User: The target is UPF0102 protein HRM2_30940 from Desulfobacteraceae.

Target sequence: MENQKQRLGRLAEDAAQAFLENQGFTIVERNYRTRVAEIDIVAKEAETLVFVEVKARGAFSRGGPREAVSLAKQQKIILGARFFLMERGLVDVRVRFDVVAVYEENNAFRIELIRNAFQTD

Starting nanobody, numbered sequentially along the chain: EVQLVESGGGLVEAGGSLRLSCVASGLTSSLYGMAWFRQVPGQEREFVSHILRGSSTTYYADSVKGRFTISRDNAKNAMYLQMNELKPDDTAVYYCAAGRDPNVIAFGESYFDFWGQGTQVTVSS

Folding the sequences together gives this model.
Amino acid sequence: MENQKQRLGRLAEDAAQAFLENQGFTIVERNYRTRVAEIDIVAKEAETLVFVEVKARGAFSRGGPREAVSLAKQQKIILGARFFLMERGLVDVRVRFDVVAVYEENNAFRIELIRNAFQTD
Amino acid sequence: EVQLVESGGGLVEAGGSLRLSCVASGLTSSLYGMAWFRQVPGQEREFVSHILRGSSTTYYADSVKGRFTISRDNAKNAMYLQMNELKPDDTAVYYCAAGRDPNVIAFGESYFDFWGQGTQVTVSS
């Protein structure tokens, strides 16, 4: 019992990756870090480069992972995406910022993809 | 409606190998997750392994990690379990299970909508 729940919690980000792959995404990189930002998953859907924030909550949490990503966190992710593009010399690529909400249940992960969760404006 | 049929069970000596197959028929395009469970008489069904439709990510019970390999062929609507280094404790009826919810990665039997009849695996010492 405790081991399965702990295992599911450890696997929440892996579950997000598996879900995205099952939806047809290609995973480019995990846990991309800069001095000022961290991006959980960098992926591609068709021609679009997608920067993904994974939000997870346990089954006993009252608030769910659907809650909006804070403006401060959005700005950090956008900055991290800019660094990623610069480091790889990517120009004129379509980009998108998604959230994968992971609801940890006993013996399962329930997963929701929120496309275009926020934009650069 | 979906039907699942397991095959490949049998008697094998400890340390040996078996490959189980599960073939799905009917409205199989609605299936996303497939899994193996096993049951010893008088005990609850035990999760063994799970594979998603995309087949790139798999999950295993701790008791079988490193010994069992799950795979899936979506074109054939088939799932396989390669069982190596078999132990007497692996003796059980093995069940194929499938679920329709693409948003759930599950290890509990209540999350699966369809079940096969089971195939017996017996590992002798």
């Amino acid at each position: 019992m405790e081991n399965q729940k702990q295992r599911l919690g450890r696997l929440a980000e892996d579950a997000a990756q598996a879900f995205l792959e099952n939806q047809g995404f290609t995973i480019v990189e995990r846990n991309y870090r800069t001095r000022v930002a961290e991006i959980d998953i960098v992926a591609k859907e068709a021609e679009t480069l997608v920067f993904v924030e994974v939000k997870a909550r346990g089954a006993f949490s009252r608030g769910g992972p659907r809650e909006a990503v804070s403006l401060a966190k959005q700005q950090k992710i956008i900055l991290g995406a800019r660094f990623f593009l610069m480091e790889r010399g990517l120009v004129d690529v379509r980009v998108r910022f998604d959230v994968v909400a992971v609801y940890e249940e006993n013996n399962a992960f329930r997963i929701e993809l929120i496309r275009n969760a926020f934009q650069t404006d | 409606e979906v039907q699942l049929v397991e095959s490949g069970g049998g008697l094998v000596e400890a340390g040996g190998s078996l490959r189980l197959s599960c073939v799905a028929s009917g409205l199989t395009s609605s299936l996303y997750g497939m899994a193996w469970f096993r049951q010893v008489p008088g005990q609850e069904r035990e999760f063994v392994s799970h594979i998603l439709r995309g087949s790139s990510t798999t999950y295993y019970a701790d008791s079988v990690k490193g010994r069992f390999t799950i795979s899936r062929d979506n074109a054939k609507n088939a799932m396989y379990l390669q069982m190596n280094e078999l132990k007497p404790d692996d003796t059980a009826v093995y069940y194929c299970a499938a679920g329709r919810d693409p948003n759930v990665i599950a290890f509990g039997e209540s999350y699966f909508d369809f079940w096969g009849q089971g195939t017996q695996v017996t590992v002798s010492s």

Expert: The structures and all effects on binding discussed here are computed predictions, not measurements.

User: What happens with Y to V at position 59 and N to V at position 103 of the binder?

Expert: The pair is predicted to destabilize the complex. In the starting design, Y59 in CDR2 rests against the target's L11, while N103 in CDR3 touches the target's F19 and makes a backbone hydrogen bond with its I111. Valine may be too short to reach L11, but the variant has no reliable placement and neither substitution can be singled out. The starting design remains the parent.

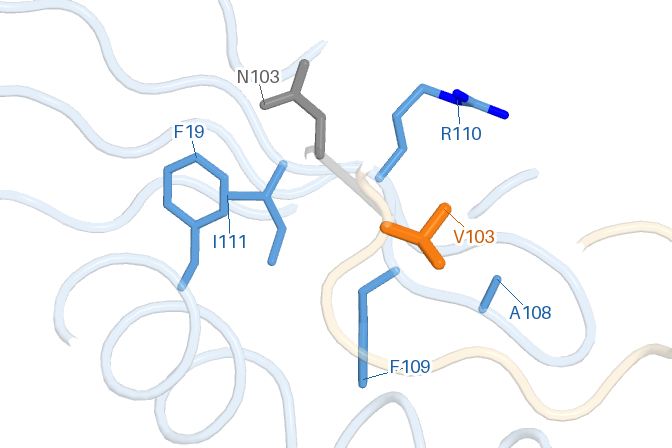
N to V at position 103, overlaid on the parent's pose near target F19 and R110, with the old side chain gray, the new one orange and the target blue. The close-ups each come from a single predicted structure, whose polar contacts are dashed; the discussion ignores those that don't recur across predictions.

User: And T to I at position 28?

Expert: The modelled interaction gets stronger, and this design becomes the parent. Neither threonine nor isoleucine at this CDR1 position keeps a steady contact with the target, so the contacts don't explain the gain.

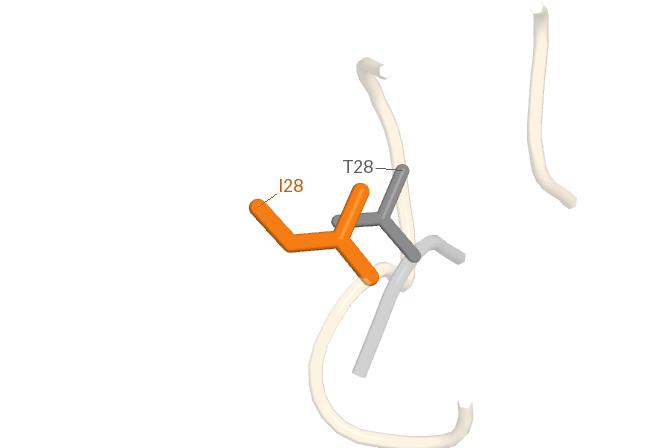
T to I at position 28, with no target residue near enough to show.

User: What about A to L at position 106?

Expert: That is computed to be strongly unfavorable. The binder's A106 only grazes the target's N107 and A108, but it lies between two CDR3 residues, I105 and F107, that hydrogen-bond to the target's backbone. With leucine, the binding arrangement becomes uncertain. The larger side chain may disturb that close pairing, so light contact need not mean spare room.

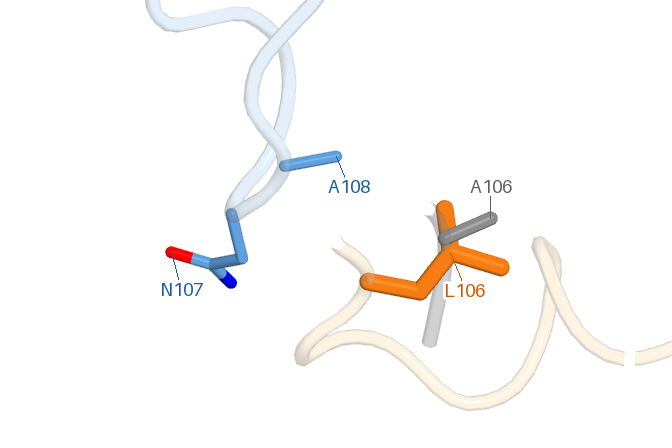
A to L at position 106, beside target N107 and A108.

User: Suppose we make Y to N at position 32 and T to I at position 57.

Expert: Together they are predicted to stabilize the complex, and both are carried forward. In CDR1, Y32 bonded to the target's N22 through its backbone, whereas N32 uses its side chain. In CDR2, position 57 gives up a hydrogen bond to the target's E21, keeps its contact with A18 and now lies against Q17 too. The binder's S56 meanwhile gains backbone and side-chain hydrogen bonds to E21. Isoleucine plausibly covers the target helix better while its neighbor takes over the polar role, though the credit can't be divided between the substitutions.

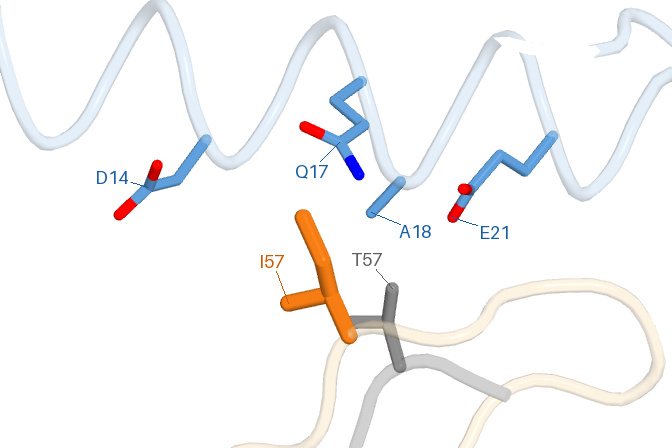
T to I at position 57, with target D14, Q17, A18 and E21.

User: How does L to F at position 52 fare?

Expert: The modelled interaction weakens, so leucine stays. Phenylalanine touches the same target residues, A18 and N22, but the binder's S56 loses its side-chain hydrogen bond to the target's E21. The bulkier ring may nudge CDR2, costing a bond without reaching a new partner.

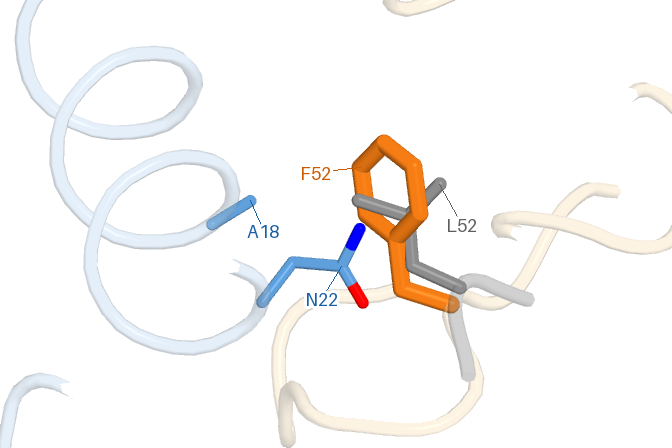
L to F at position 52, next to target A18 and N22.

User: Take L to P at position 52, I to Y at position 57 and Y to K at position 111.

Expert: These are predicted to destabilize the complex severely, leaving no dependable pose. In the parent, L52 and I57 flank the target's A18, and the binder's Y111 lies on the target's A108 while hydrogen-bonding to its E105 and the backbone of its N106. Proline restricts the backbone, tyrosine adds bulk and lysine lacks a ring for packing; any of these could be responsible.

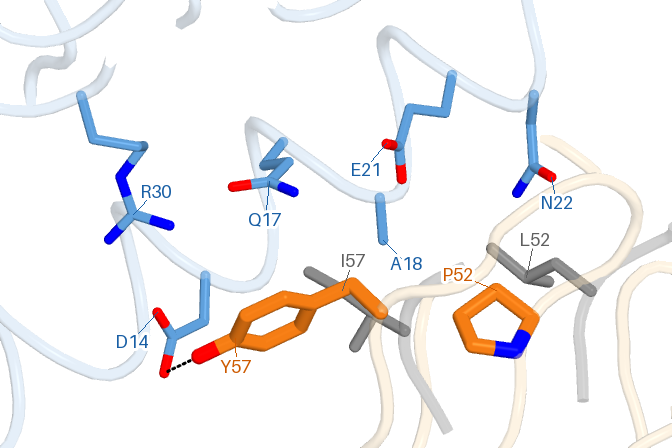
I to Y at position 57 and L to P at position 52, near target Q17, A18, E21 and N22.

User: What do N to L at position 103 and F to Y at position 107 do?

Expert: The computed effect is very unfavorable. Both binder residues make backbone hydrogen bonds in the parent, N103 with the target's I111 and F107 with the target's N107. The phenylalanine also nestles against target residues N107, A108 and F109. Both replacements could in principle keep those bonds, yet the variant finds no clear placement, suggesting that side-chain fit matters in at least one spot.

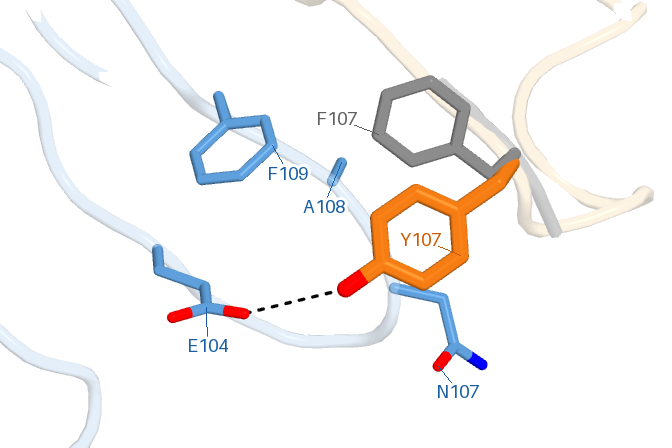
F to Y at position 107, with target E104, N107, A108 and F109.

User: And R to Q at position 53 with S to R at position 56?

Expert: The modelled interaction becomes much weaker, and the pose is unresolved. The binder's R53 just brushes the target's N22, whereas S56 holds the target's E21 with both backbone and hydroxyl. Arginine might seem a natural partner for glutamate, but it could be too long for such a close contact. A contribution from position 53 can't be excluded.

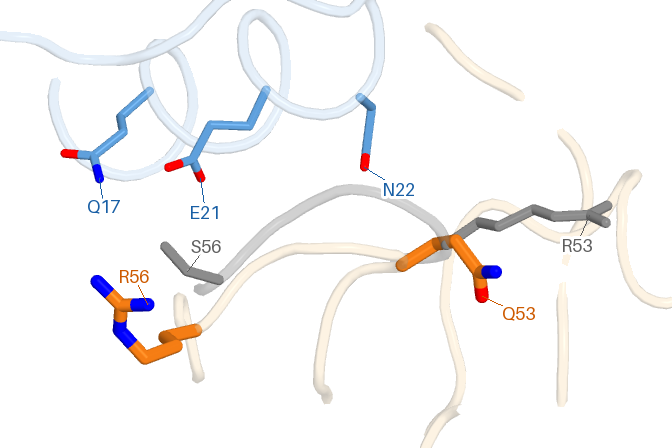
S to R at position 56 and R to Q at position 53, near target Q17, E21 and N22.

User: Consider S to T at position 55, S to R at position 56 and I to L at position 57.

Expert: A large destabilization is predicted, with no trustworthy arrangement. In the parent, S55 and S56 both hydrogen-bond to the target's E21, and I57 covers the target's Q17 and A18. Arginine at 56 recurs from the previous design, which makes it a suspect, but the other two substitutions also reshape side chains pressed against the helix.

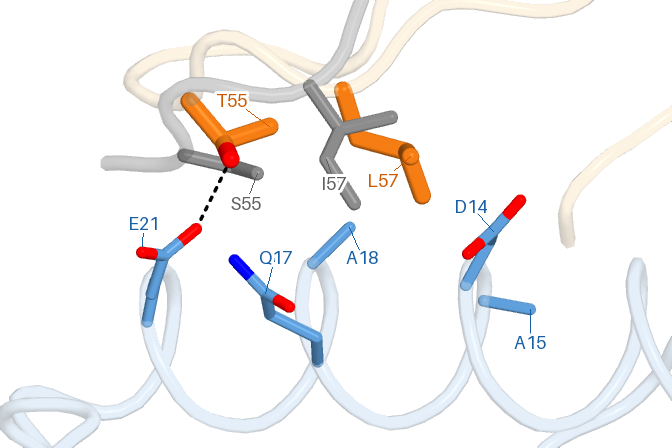
I to L at position 57 and S to T at position 55, facing target Q17, A18 and E21.

User: What of R to G at position 53, G to Y at position 54 and I to K at position 105?

Expert: This set is computed to be highly unfavorable, and its position on the target is uncertain. The parent's R53 skims the target's N22, and G54 bonds to that residue through its backbone. The binder's I105 sits against the target's A15 and I111 and pairs with the backbone of its F109. Putting a charge in that hydrophobic spot is a likely cost, though the CDR2 substitutions may add to it.

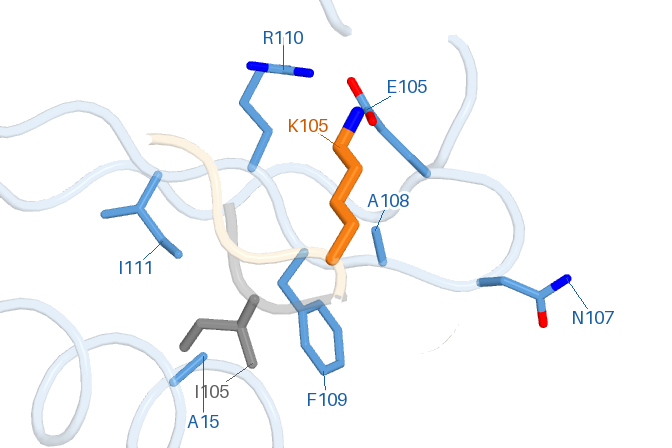
I to K at position 105, overlaid on the parent's pose near target A15, F109 and I111.

User: How about L to Y at position 52, S to N at position 55 and F to L at position 107?

Expert: The modelled interaction weakens sharply, and no convincing pose emerges. Three contacts are altered at once: L52 with the target's A18 and N22, S55 with its A18 and E21, and the binder's F107 with target residues 107 to 109. Tyrosine may crowd position 52, as phenylalanine seemed to, but the individual effects can't be separated.

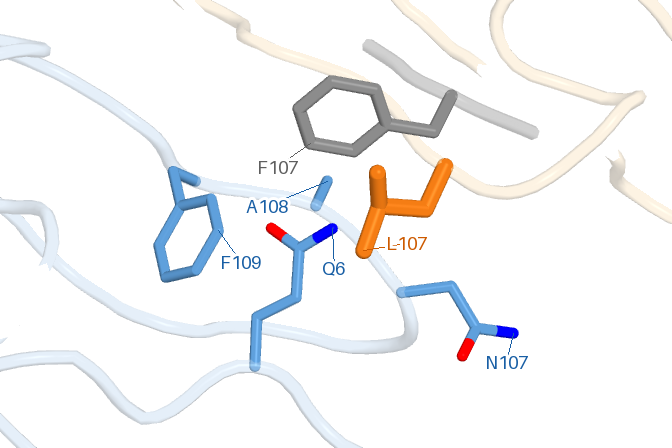
F to L at position 107, with target Q6, N107, A108 and F109.

User: And P to A at position 102 with F to L at position 107?

Expert: They are predicted to destabilize the complex greatly, with the binder's placement left in doubt. Its P102 has only slight contact with the target's F19 and Q23, but may stiffen CDR3. Leucine at 107 stays hydrophobic while losing the flat ring that lay against the target's F109. Either loss could matter.

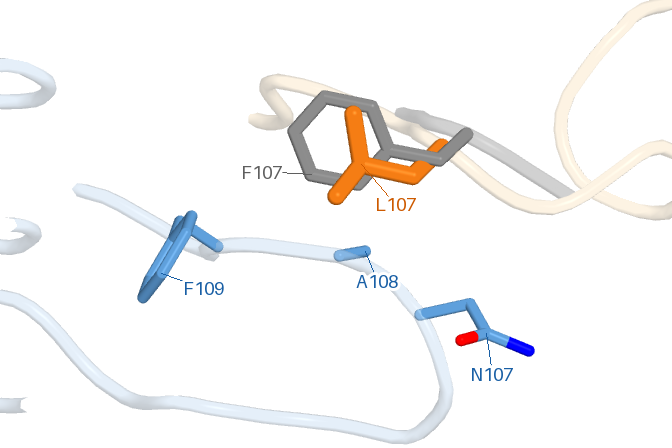
F to L at position 107, beside target N107, A108 and F109.

User: What does F to Y at position 107 do alone?

Expert: Even alone, it is computed to be strongly unfavorable. The parent's packing against target residues 107 to 109 gives way to an unreliable pose. Tyrosine adds only a hydroxyl, so the site may lack room or a partner for that group. This substitution could by itself account for the earlier result when it was paired with leucine at 103.

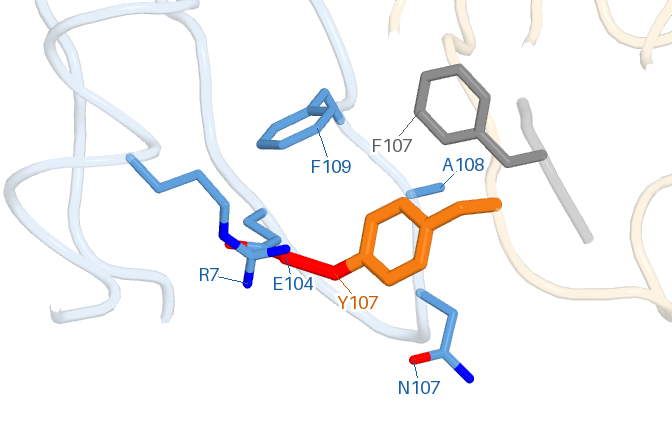
F to Y at position 107, near target R7, E104, N107 and F109.

User: Now take L to S at position 52, N to L at position 103 and F to G at position 107.

Expert: The modelled interaction is far weaker, with no settled binding arrangement. Serine offers less surface to the target's A18, and glycine removes the ring from the target's F109 altogether. With both likely costs present, little can be concluded about leucine at 103, where the parent bonds to the backbone of the target's I111.

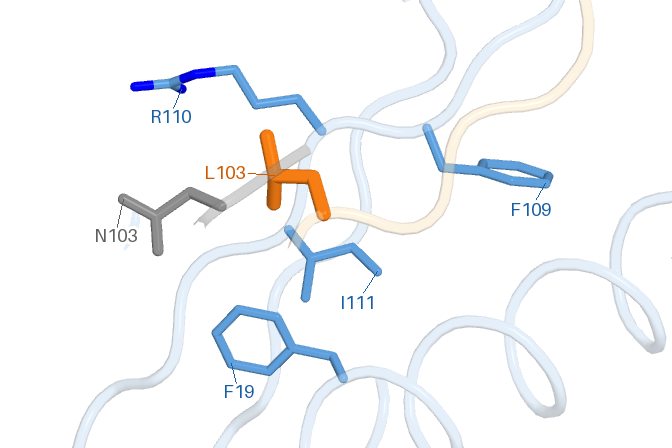
N to L at position 103, with target F19, F109, R110 and I111.

User: What about S to P at position 55?

Expert: Proline there is predicted to destabilize the complex substantially. The binder's S55 fits against the target's A18 and E21 and hydrogen-bonds to the glutamate. Proline has no hydrogen to donate and constrains the CDR2 turn, either of which could explain why the pose becomes uncertain.

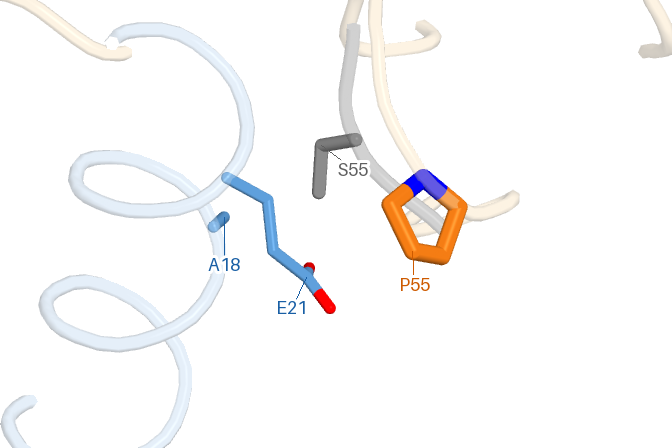
S to P at position 55, next to target A18 and E21.

User: And I to V at position 57, N to M at position 103 and A to V at position 106?

Expert: The combination is computed to be very unfavorable and yields no credible pose. Valine shortens the side chain covering the target's Q17 and A18, while the other two substitutions alter the CDR3 stretch running along target residues 107 to 111. Added bulk at 106 would fit the leucine result there, but it isn't isolated here.

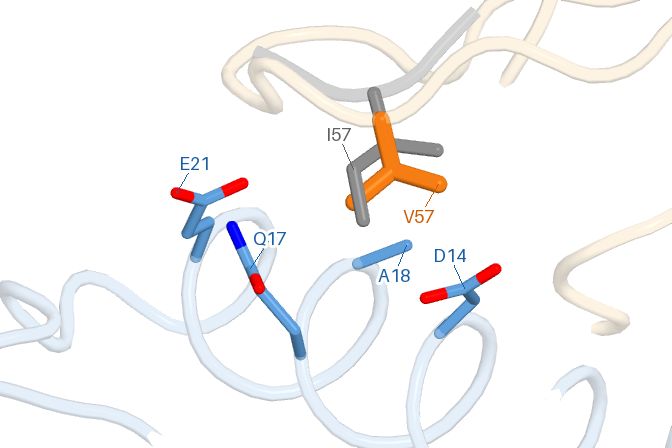
I to V at position 57, facing target D14, Q17, A18 and E21.

User: What happens with G to S at position 33, G to K at position 54 and S to T at position 56?

Expert: The modelled interaction strengthens, and all three are kept. Position 33 in CDR1 has no steady target contact before or after. K54 retains glycine's backbone hydrogen bond to the target's N22 and adds one to that residue's backbone, so no role for its charge is evident. T56 preserves both of serine's bonds to the target's E21, packs against it and gains a hydrogen bond to the target's Q17. Unlike arginine, threonine keeps a short hydroxyl side chain, which plausibly suits this spot, though no one substitution can claim the gain.

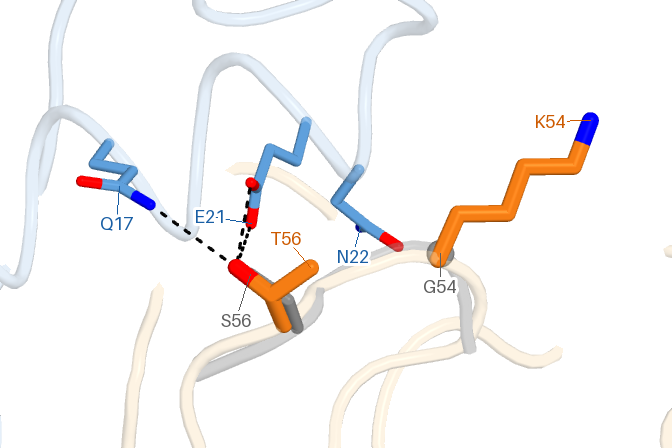
S to T at position 56 and G to K at position 54, with target Q17, E21 and N22.

User: Which design is best overall?

Expert: This last one, whose modelled interaction is much stronger than the starting design's and whose interface is predicted with confidence. It carries I28, N32, S33, K54, T56 and I57.

Its sequence is: EVQLVESGGGLVEAGGSLRLSCVASGLISSLNSMAWFRQVPGQEREFVSHILRKSTITYYADSVKGRFTISRDNAKNAMYLQMNELKPDDTAVYYCAAGRDPNVIAFGESYFDFWGQGTQVTVSS

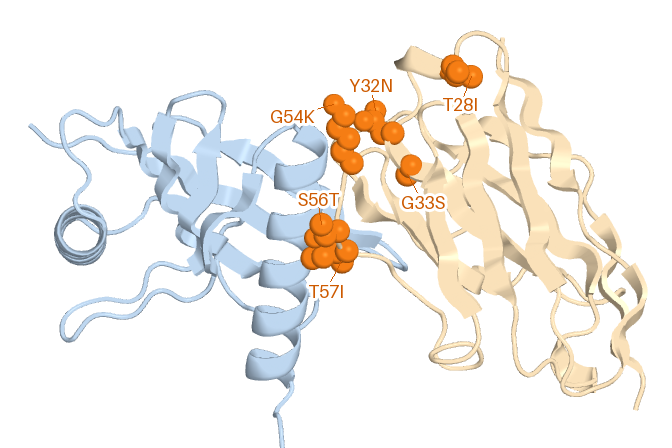
The whole complex, with the target pale blue, the binder pale orange and side chains that differ from the start as orange spheres.

User: So what does this target want from a binder?

Expert: The predictions favor a binder that engages two surfaces. Along the target's strand and adjoining loop, CDR3 makes backbone hydrogen bonds through binder positions 103, 105, 107 and 108. The favored design has a hydrophobic isoleucine at 105, a small alanine at 106 and phenylalanine at 107. Its D101 forms a salt bridge with the target's R110, V104 packs against that arginine, and Y111 bonds to the target's E105, although none of these three was varied alone.

On the target's helix, the predictions favor aliphatic L52 and I57 around A18, short hydroxyl side chains at binder positions 55 and 56 for E21, and hydrogen bonds to N22 from the binder's N32 and the backbone at 53 and 54. They also favor isoleucine at 28, for no visible reason.

The clearest things to avoid are phenylalanine at 52, proline at 55, leucine at 106 and tyrosine at 107, each computed to be unfavorable alone. Lysine at 105, arginine at 56 and smaller residues at 107 also look risky, but appear only alongside other substitutions.